# Shaping an antibody Fv against a Deinococcus HigB toxin

The target is a HigB family toxin from a type II toxin-antitoxin system in Deinococcus, possibly a single domain of the protein. The site spans several strands, neighboring helices and the C-terminal loop.

Target sequence: MNVITSATLRRVQAEYPDAAAALEEWHTIVRRSTFANFAEIRDAFATASWVGPDYVIFNIRGNHYRLITRVNFPYQSFFLKHFLTHTEYDHWEP

Starting Fv: VH: EVQLVQSGAEVKKPGSSVKVSCKASGGIFSYHRYSWVRQAPGQGLEWMGGIILLLDLINYAQKFQGRVTITADESTSTAYMELSSLRSEDTAVYYCARGPMGETIPASWGQGTLVTVSS VL: NFMLTQPHSVSESPGKTVTISCTRSSGSFSDGPVYWYQQRPGSAPTTVIYRNTKRPSGVPDRFSGSIDSSSNSASLTISGLKTEDEADYYCQSSELSTSVRVFGGGTKLTVL

The two are predicted to dock like this:
């Protein structure tokens, strides 16, 4: 599947160097994959979350970061929307 | 600790509107799911709708479509629910509830706001 | 949309175990995890189970949740019943594609 855009991904990797390797691992899996639905995404990314109608949220570098995307299955693409620390995303924790 | 503080009780006439507020503390306001749930006297819980501000997602239960408006103000960390064309059967306690965008941790509930619709 | 059906009431003696069922009319709980809420008279609801089986911090381990896929039902089980467990209990689930949420009708637990 495609990642829209690679420039956005590289900017995030530059801004968050400690996440760069984990984001590259994520990108590698996504590029090799042809997901038809969220269940198939969840098979590849066991901790992924779905927020209807088309948001998919990935854990990056374990529980440290959240990558918020929109998915379009017909276009086989993920659109990068937000990249948050776990504190920004969940802030429920102490 | 997360706390949700709702506006005070209201007495309304039939045909008017009510706007209930829910002020959140803790966390980044726009990153949470805020839900509105009501409970008529002696009745069960009824989901009205919810908002996730970061994602521009607002949804409503079909029963309330056209009468309910859910909004949020990030600058004041406050969610709002407005119910129009009030009837006596809209007399209920109105709760806000806050959870994560994904369902990774439990929701927190506000204290409730009693709205009484009487002539 | 779907419905969640709960028994209207259940009762049991202190120290015993009770199970409250929640049956989903269409779809499955893999589409929308079940939440369980406890509501004591005059109080706001509190979460006792989230994501089918998980307990929030501070909820006693005598509260447990389970799913039975064959009957398309969820269950809240409370062991070692205490008089303080007397409350109304609600299940909730959602539709995956729309994120619309539905509550069950509620179950009154009486501890005699």
């Amino acid at each position: 599947m495609n990642v829209i855009t690679s420039a956005t991904l590289r900017r995030v990797q530059a801004e968050y160097p400690d996440a760069a390797a984990a984001l590259e691992e994520w990108h590698t899996i996504v590029r090799r994959s042809t997901f038809a639905n969220f269940a198939e995404i969840r098979d590849a990314f066991a901790t992924a979350s779905w927020v209807g109608p088309d948001y998919v949220i990935f854990n990056i570098r374990g529980n440290h970061y959240r990558l918020i995307t929109r998915v379009n299955f017909p276009y086989q693409s993920f659109f990068l929307k937000h990249f948050l620390t776990h504190t920004e995303y969940d802030h429920w924790e102490p | 600790e997360v706390q949700l503080v709702q506006s005070g009780a209201e007495v309304k006439k039939p045909g008017s509107s009510v706007k209930v507020s829910c002020k959140a503390s803790g966390g980044i306001f726009s990153y949470h799911r805020y839900s509105w749930v009501r409970q008529a006297p002696g009745q069960g819980l009824e989901w009205m709708g919810g908002i996730i501000l970061l994602l521009d997602l607002i949804n409503y239960a079909q029963k309330f479509q056209g009468r309910v408006t859910i909004t949020a103000d990030e600058s004041t960390s406050t969610a709002y629910m407005e119910l129009s064309s009030l009837r006596s059967e809209d007399t209920a306690v109105y709760y806000c509830a806050r959870g994560p965008m994904g369902e990774t941790i439990p929701a927190s509930w506000g204290q409730g706001t009693l709205v009484t619709v009487s002539s | 949309n779907f419905m969640l059906t709960q028994p209207h009431s259940v009762s049991e003696s202190p120290g015993k175990t009770v199970t409250i069922s929640c049956t989903r009319s269409s779809g499955s709980f893999s589409d929308g995890p079940v939440y369980w809420y406890q509501q004591r008279p005059g109080s706001a609801p509190t979460t006792v189970i989230y994501r089918n089986t998980k307990r929030p911090s501070g909820v006693p381990d005598r509260f447990s949740g389970s799913i039975d896929s064959s009957s398309n039902s969820a269950s809240l089980t409370i062991s070692g019943l205490k008089t303080e467990d007397e409350a109304d209990y609600y299940c909730q689930s959602s539709e995956l594609s729309t994120s619309v949420r539905v509550f069950g009708g509620g179950t009154k637990l009486t501890v005699l």

All structures and binding effects here come from computation rather than measurement. Antibody residues carry H: or L: for the heavy or light chain, numbered sequentially along each, and target residues have no prefix. Each variant is built on and compared with the best design so far, the incumbent.

## The light-chain loops and CDR-H1

L:R51->N + L:L96->W is computed to be unfavorable. In the starting design, L:R51 of CDR-L2 sits near the similarly positive R42, while L:L96 of CDR-L3 rests against W50 and makes a backbone hydrogen bond to it. Removing a repulsion sounds helpful, but the variant cannot be placed reliably on the target, so its contacts offer no explanation.

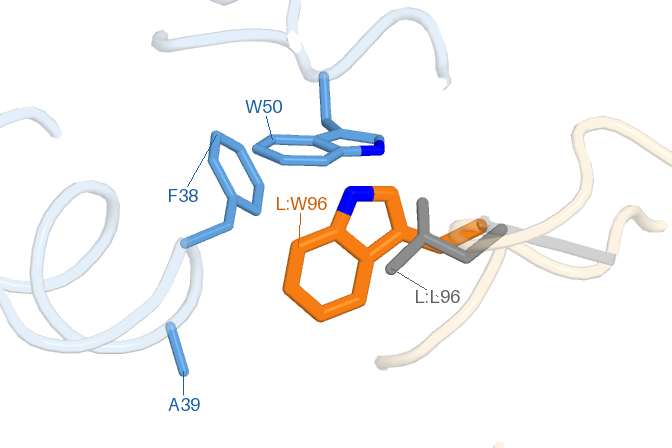
L:L96->W beside F38, A39 and W50, with the old side chain gray, the new one orange and target residues blue. Each close-up shows one of several predicted models, with close polar atoms joined by dashes; the description keeps to bonds found in a majority of the models.

H:Y31->R + L:L96->W is computed to be strongly unfavorable. H:Y31 in CDR-H1 originally lies against L84 and E88, and again no dependable bound model emerges. The tryptophan common to both variants may be too bulky beside W50, but it is never tested alone.

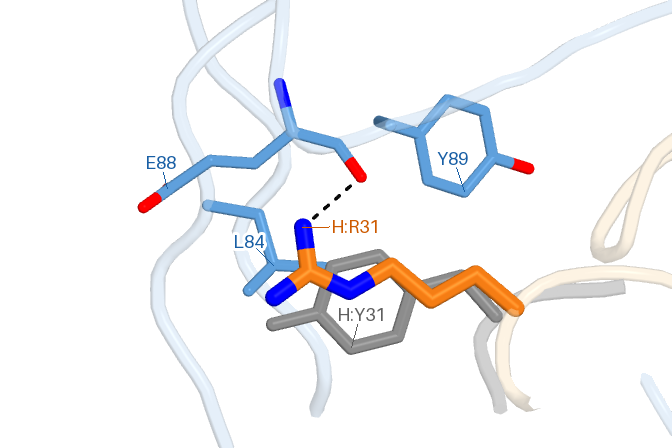
H:Y31->R near L84, E88 and Y89.

For L:L96->E + L:S97->T, the computed effect is roughly neutral, so the starting design stays. Glutamate keeps the backbone hydrogen bond to W50, which needs no particular side chain, but gives up leucine's packing. L:S97 only grazes G52 and P53, and threonine is similarly peripheral at W50 and P53.

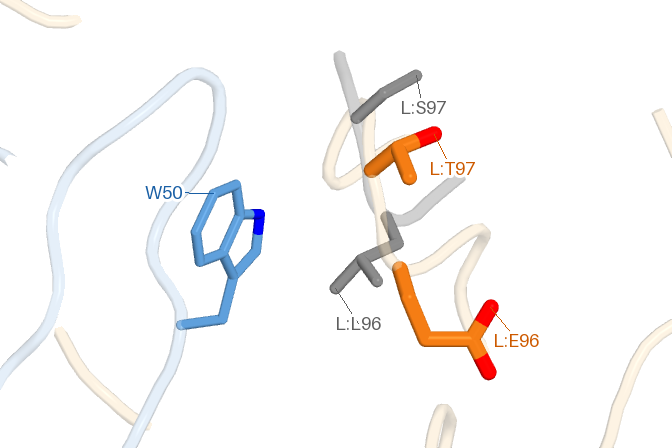
L:L96->E + L:S97->T next to W50.

## CDR-H3 and CDR-H2

H:I105->Y + H:A107->Y is computed to be favorable and becomes the incumbent. These CDR-H3 positions trade roles: H:I105 brushes W92 and its replacement has no stable contact, whereas H:A107 has none and its replacement just reaches D90 and W92. Tyrosine's ring and hydroxyl could suit that aromatic and acidic pair, though such light contacts explain little.

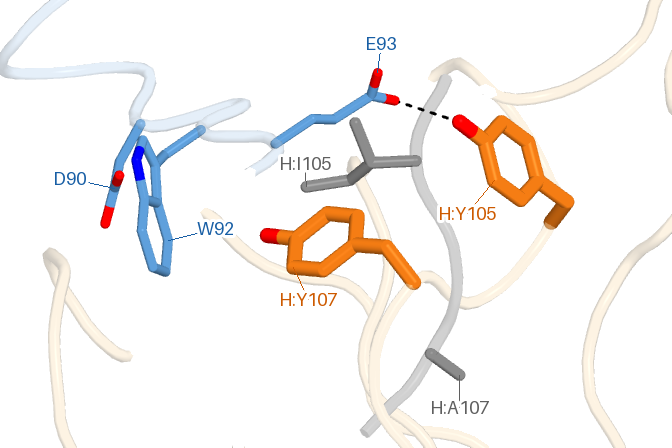
H:I105->Y + H:A107->Y with D90, W92 and E93.

The pair H:L55->M + L:R51->Q is computed to be unfavorable. H:L55 in CDR-H2 leans on Y55, while L:R51 has no persistent contact in this incumbent. Flexible methionine might fit the ring less well than leucine, but without a trustworthy model of the new complex that remains a guess.

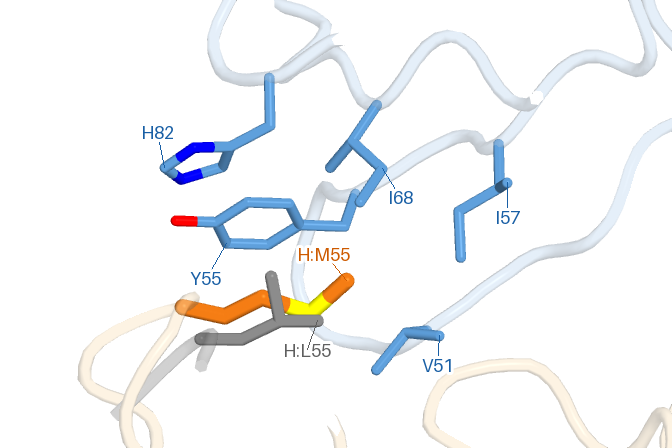
H:L55->M among V51, Y55, I57, I68 and H82.

## CDR-L3 at W50 and G52

L:L96->F + L:S99->Q is computed to be about neutral and is not kept. Phenylalanine preserves the packing and backbone hydrogen bond at W50 and also reaches F38. Glutamine lies against G52 but loses serine's hydrogen bond to that backbone. The gain and loss may cancel, or both may matter little.

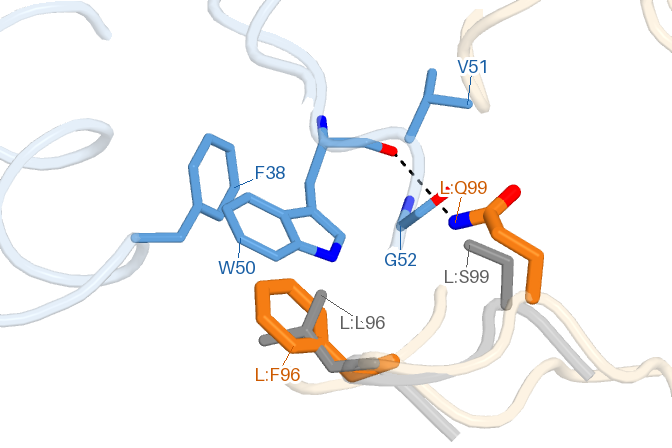
L:L96->F + L:S99->Q with F38, W50, V51 and G52.

L:S97->D + L:R101->M is computed to be strongly favorable, and both substitutions carry forward. Where serine merely skims G52 and P53, aspartate sits against W50 and hydrogen bonds to the G52 backbone. A carboxylate is a good partner for a backbone amide, so it plausibly anchors the loop. Neither L:R101 nor L:M101 touches the target consistently, although an indirect contribution is possible.

The surroundings also shift. L:L96 loses its backbone hydrogen bond to W50 but gains packing on F38 and A39, and H:H32 now meets H91.

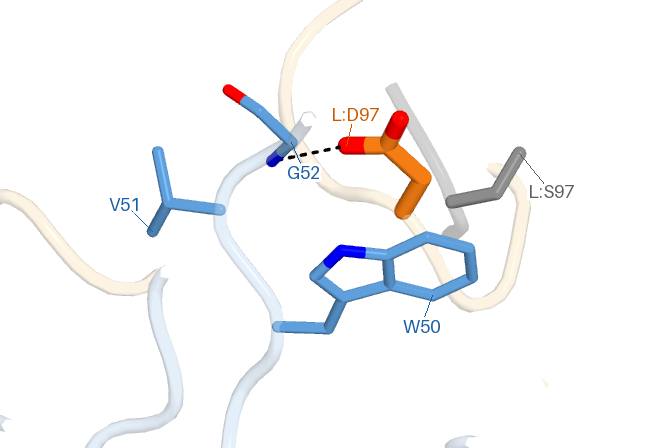
L:S97->D at W50, V51 and G52, with the old binder overlaid on the new pose.

The double reversion H:Y105->I + L:D97->S is computed to be unfavorable. H:Y105 by now rests on P94, and isoleucine finds no lasting contact in its place. Serine still touches W50 but lacks aspartate's hydrogen bond to G52, and the recent contacts with F38, A39 and H91 disappear. New packing at E88 and W92 and a backbone bond between L:L96 and G52 apparently do not compensate. This fits a role for L:D97 without isolating it.

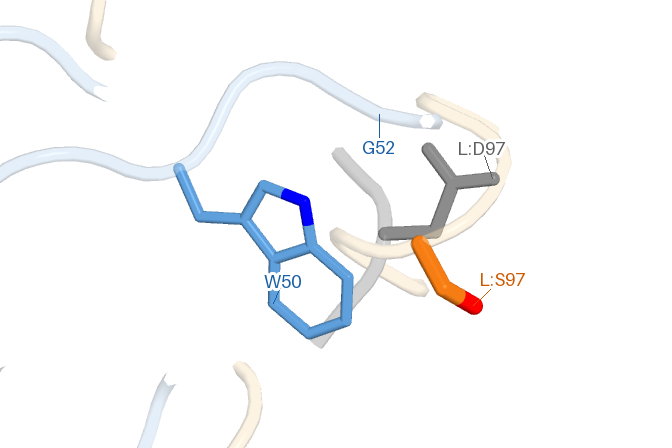
L:D97->S at W50 and G52, with the old binder superimposed on the new pose.

With L:L96->V + L:S99->R, the result is computed to be strongly unfavorable. The shorter valine keeps F38 and W50 but no longer reaches A39. Arginine retains the hydrogen bond to the G52 backbone and adds packing there. These modest changes do not account for so large a drop. Valine's branching near the backbone or arginine's bulk and charge could be involved.

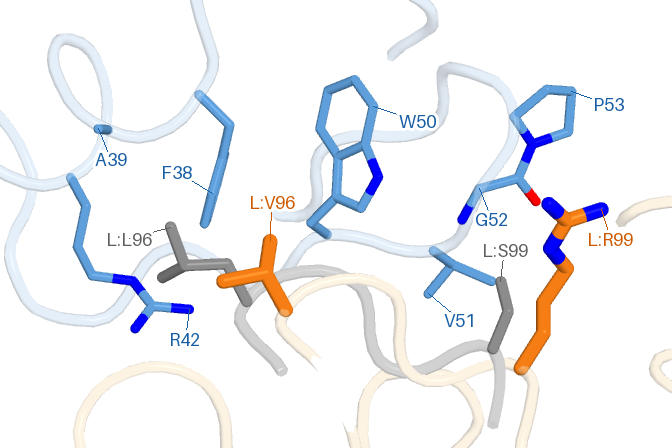
L:L96->V + L:S99->R facing F38, A39, R42, W50 and G52.

## The heavy chain along the strands and Y89

H:L55->I + H:G102->Q is computed to be unfavorable. Isoleucine contacts V51 and Y55 but loses leucine's backbone hydrogen bond to Y55. H:G102 in CDR-H3 bonds through its backbone to S49 and Y89. Glutamine presses against S49, I57 and Y89, but hydrogen bonds only to Y89.

H:I28 gains contact with E88, while H:L57 leaves Y55 and L:S99 loses its bond to G52. One reading is that adding a side chain where glycine approaches closely displaces neighboring loops.

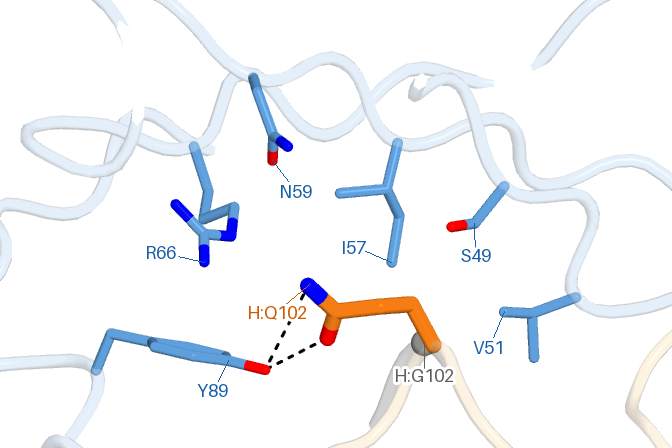
H:G102->Q surrounded by S49, V51, I57, N59, R66 and Y89.

H:Y31->T + H:Y105->I is computed to be favorable, giving a new incumbent. Threonine keeps the L84 contact and replaces packing on E88 with a hydrogen bond to its backbone, a sensible fit for a small side chain bearing both methyl and hydroxyl groups. H:I105 settles on W92, where tyrosine lay on P94.

Nearby, H:I28 meets E88, H:P100 meets D90, and H:H32 switches from packing on H91 to bonding with its backbone. Since H:Y105->I also appears in an unfavorable pair, its value may depend on its partner, and neither substitution earns sole credit.

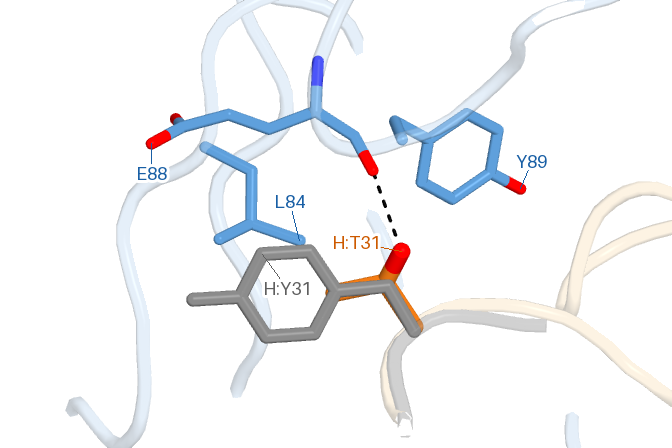
H:Y31->T beside L84, E88 and Y89.

Combining H:H32->Q + H:M101->V is computed to be strongly unfavorable. Glutamine still touches H91, but its hydrogen bond moves to the Y89 backbone. H:M101 spans I57, I68 and Y89, whereas valine falls short of I68, probably leaving this hydrophobic patch underfilled. H:I28 and H:Y107 pick up H91, but H:V2 loses it, H:P100 leaves Y89, and the incumbent's hydrogen bond from H:Y107 to D90 breaks.

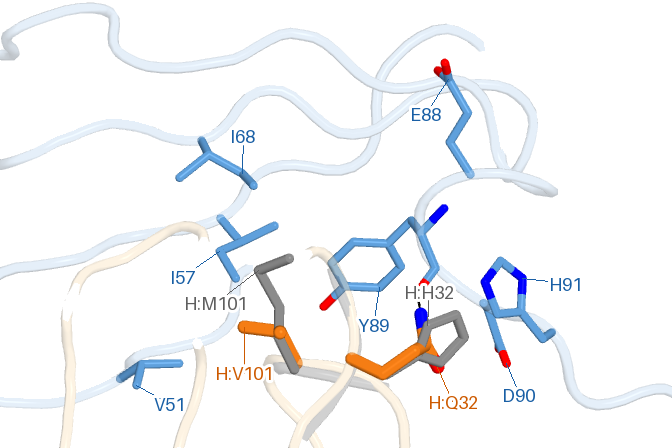
H:H32->Q + H:M101->V with I57, I68, Y89, D90 and H91.

H:M101->W + H:I105->M is likewise computed to be strongly unfavorable. Tryptophan keeps I57, I68 and Y89 and adds L84, while H:M105 maintains contact with W92. Yet the hydrogen bonds from H:H32 to H91 and H:Y107 to D90 vanish, as does H:L57's packing on Y55. The rigid indole may wedge the surfaces apart where methionine can bend to fit.

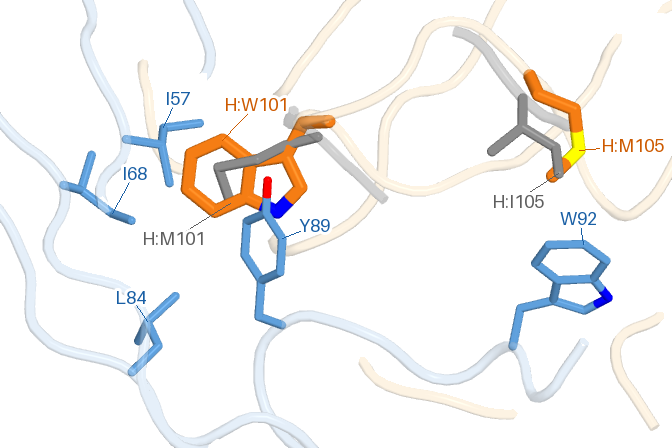
H:M101->W + H:I105->M against I57, I68, L84, Y89 and W92.

## Around the target's C-terminal loop

L:Y50->E + L:D97->I is computed to be strongly unfavorable. The framework residue L:Y50 lies against W92 and P94, a nonpolar surface with which glutamate keeps no contact. L:I97 cannot make aspartate's side-chain hydrogen bond and only brushes W50 and G52. The heavy chain also loses contacts at Y89 and H91. Either substitution could be responsible.

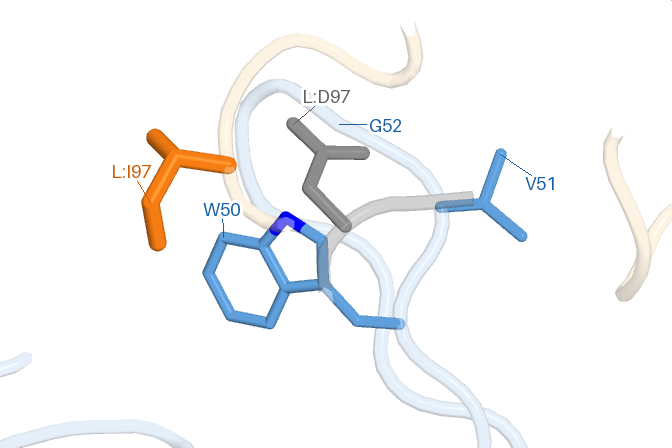
L:D97->I near W50, V51 and G52.

H:H32->W + H:Y107->F is computed to be unfavorable. Tryptophan covers D90 and H91 but forfeits histidine's bond to the H91 backbone. Phenylalanine stays on W92 but has no hydroxyl to offer D90, and H:V2 loses H91. Aromatic packing seems an inadequate replacement for these polar contacts.

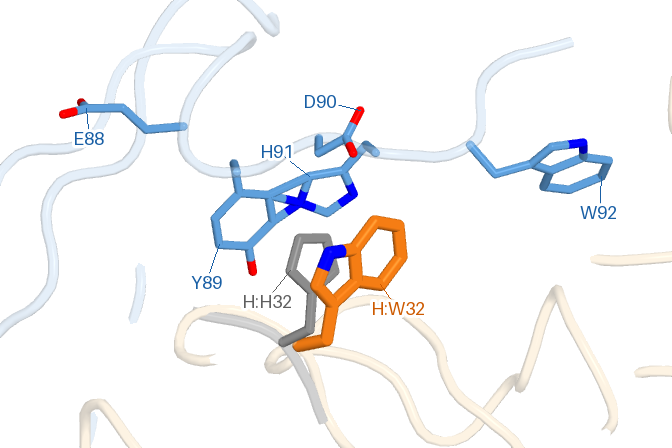
H:H32->W alongside E88, Y89, D90, H91 and W92.

## The whole interface

The best design is the incumbent established by H:Y31->T + H:Y105->I. Its net change from the start, H:Y31->T + H:A107->Y + L:S97->D + L:R101->M, is computed to be strongly favorable, and its interface is predicted with confidence.

Final Fv: VH: EVQLVQSGAEVKKPGSSVKVSCKASGGIFSTHRYSWVRQAPGQGLEWMGGIILLLDLINYAQKFQGRVTITADESTSTAYMELSSLRSEDTAVYYCARGPMGETIPYSWGQGTLVTVSS VL: NFMLTQPHSVSESPGKTVTISCTRSSGSFSDGPVYWYQQRPGSAPTTVIYRNTKRPSGVPDRFSGSIDSSSNSASLTISGLKTEDEADYYCQSSELDTSVMVFGGGTKLTVL

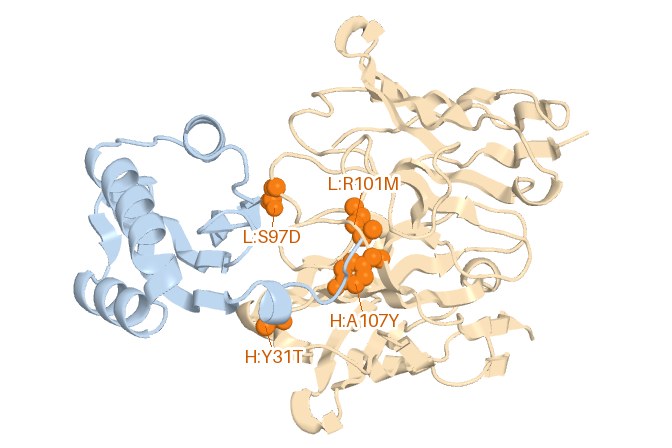
The final complex, with the target pale blue, the binder pale orange and side chains that differ from the start as orange spheres.

Over the target's strands, the predictions favor hydrophobic side chains of moderate size: flexible H:M101 across I57, I68 and the helical Y89, H:L54 on H82, and H:L55 and H:L57 on Y55. Glycine at H:102 lets the backbone bond to S49 and Y89.

On either side, they favor packing combined with hydrogen bonds, often to the target's backbone. L:L96 covers F38, A39 and W50, while the short polar L:D97, L:T98 and L:S99 engage the backbone at W50 and G52. Toward the C-terminus, H:T31 and H:H32 bond to the backbones of E88 and H91, H:Y107 bonds to D90, and H:I105, H:Y107, L:Y50 and L:P56 gather around W92.

Because substitutions come in pairs, the warnings are tentative. The predictions argue against valine or tryptophan at H:101 and L:96, a large side chain at H:102, and charge in place of the L:Y50 ring. They also discourage giving up the hydrogen bonds of H:H32, H:Y107 or L:D97 for more hydrophobic side chains.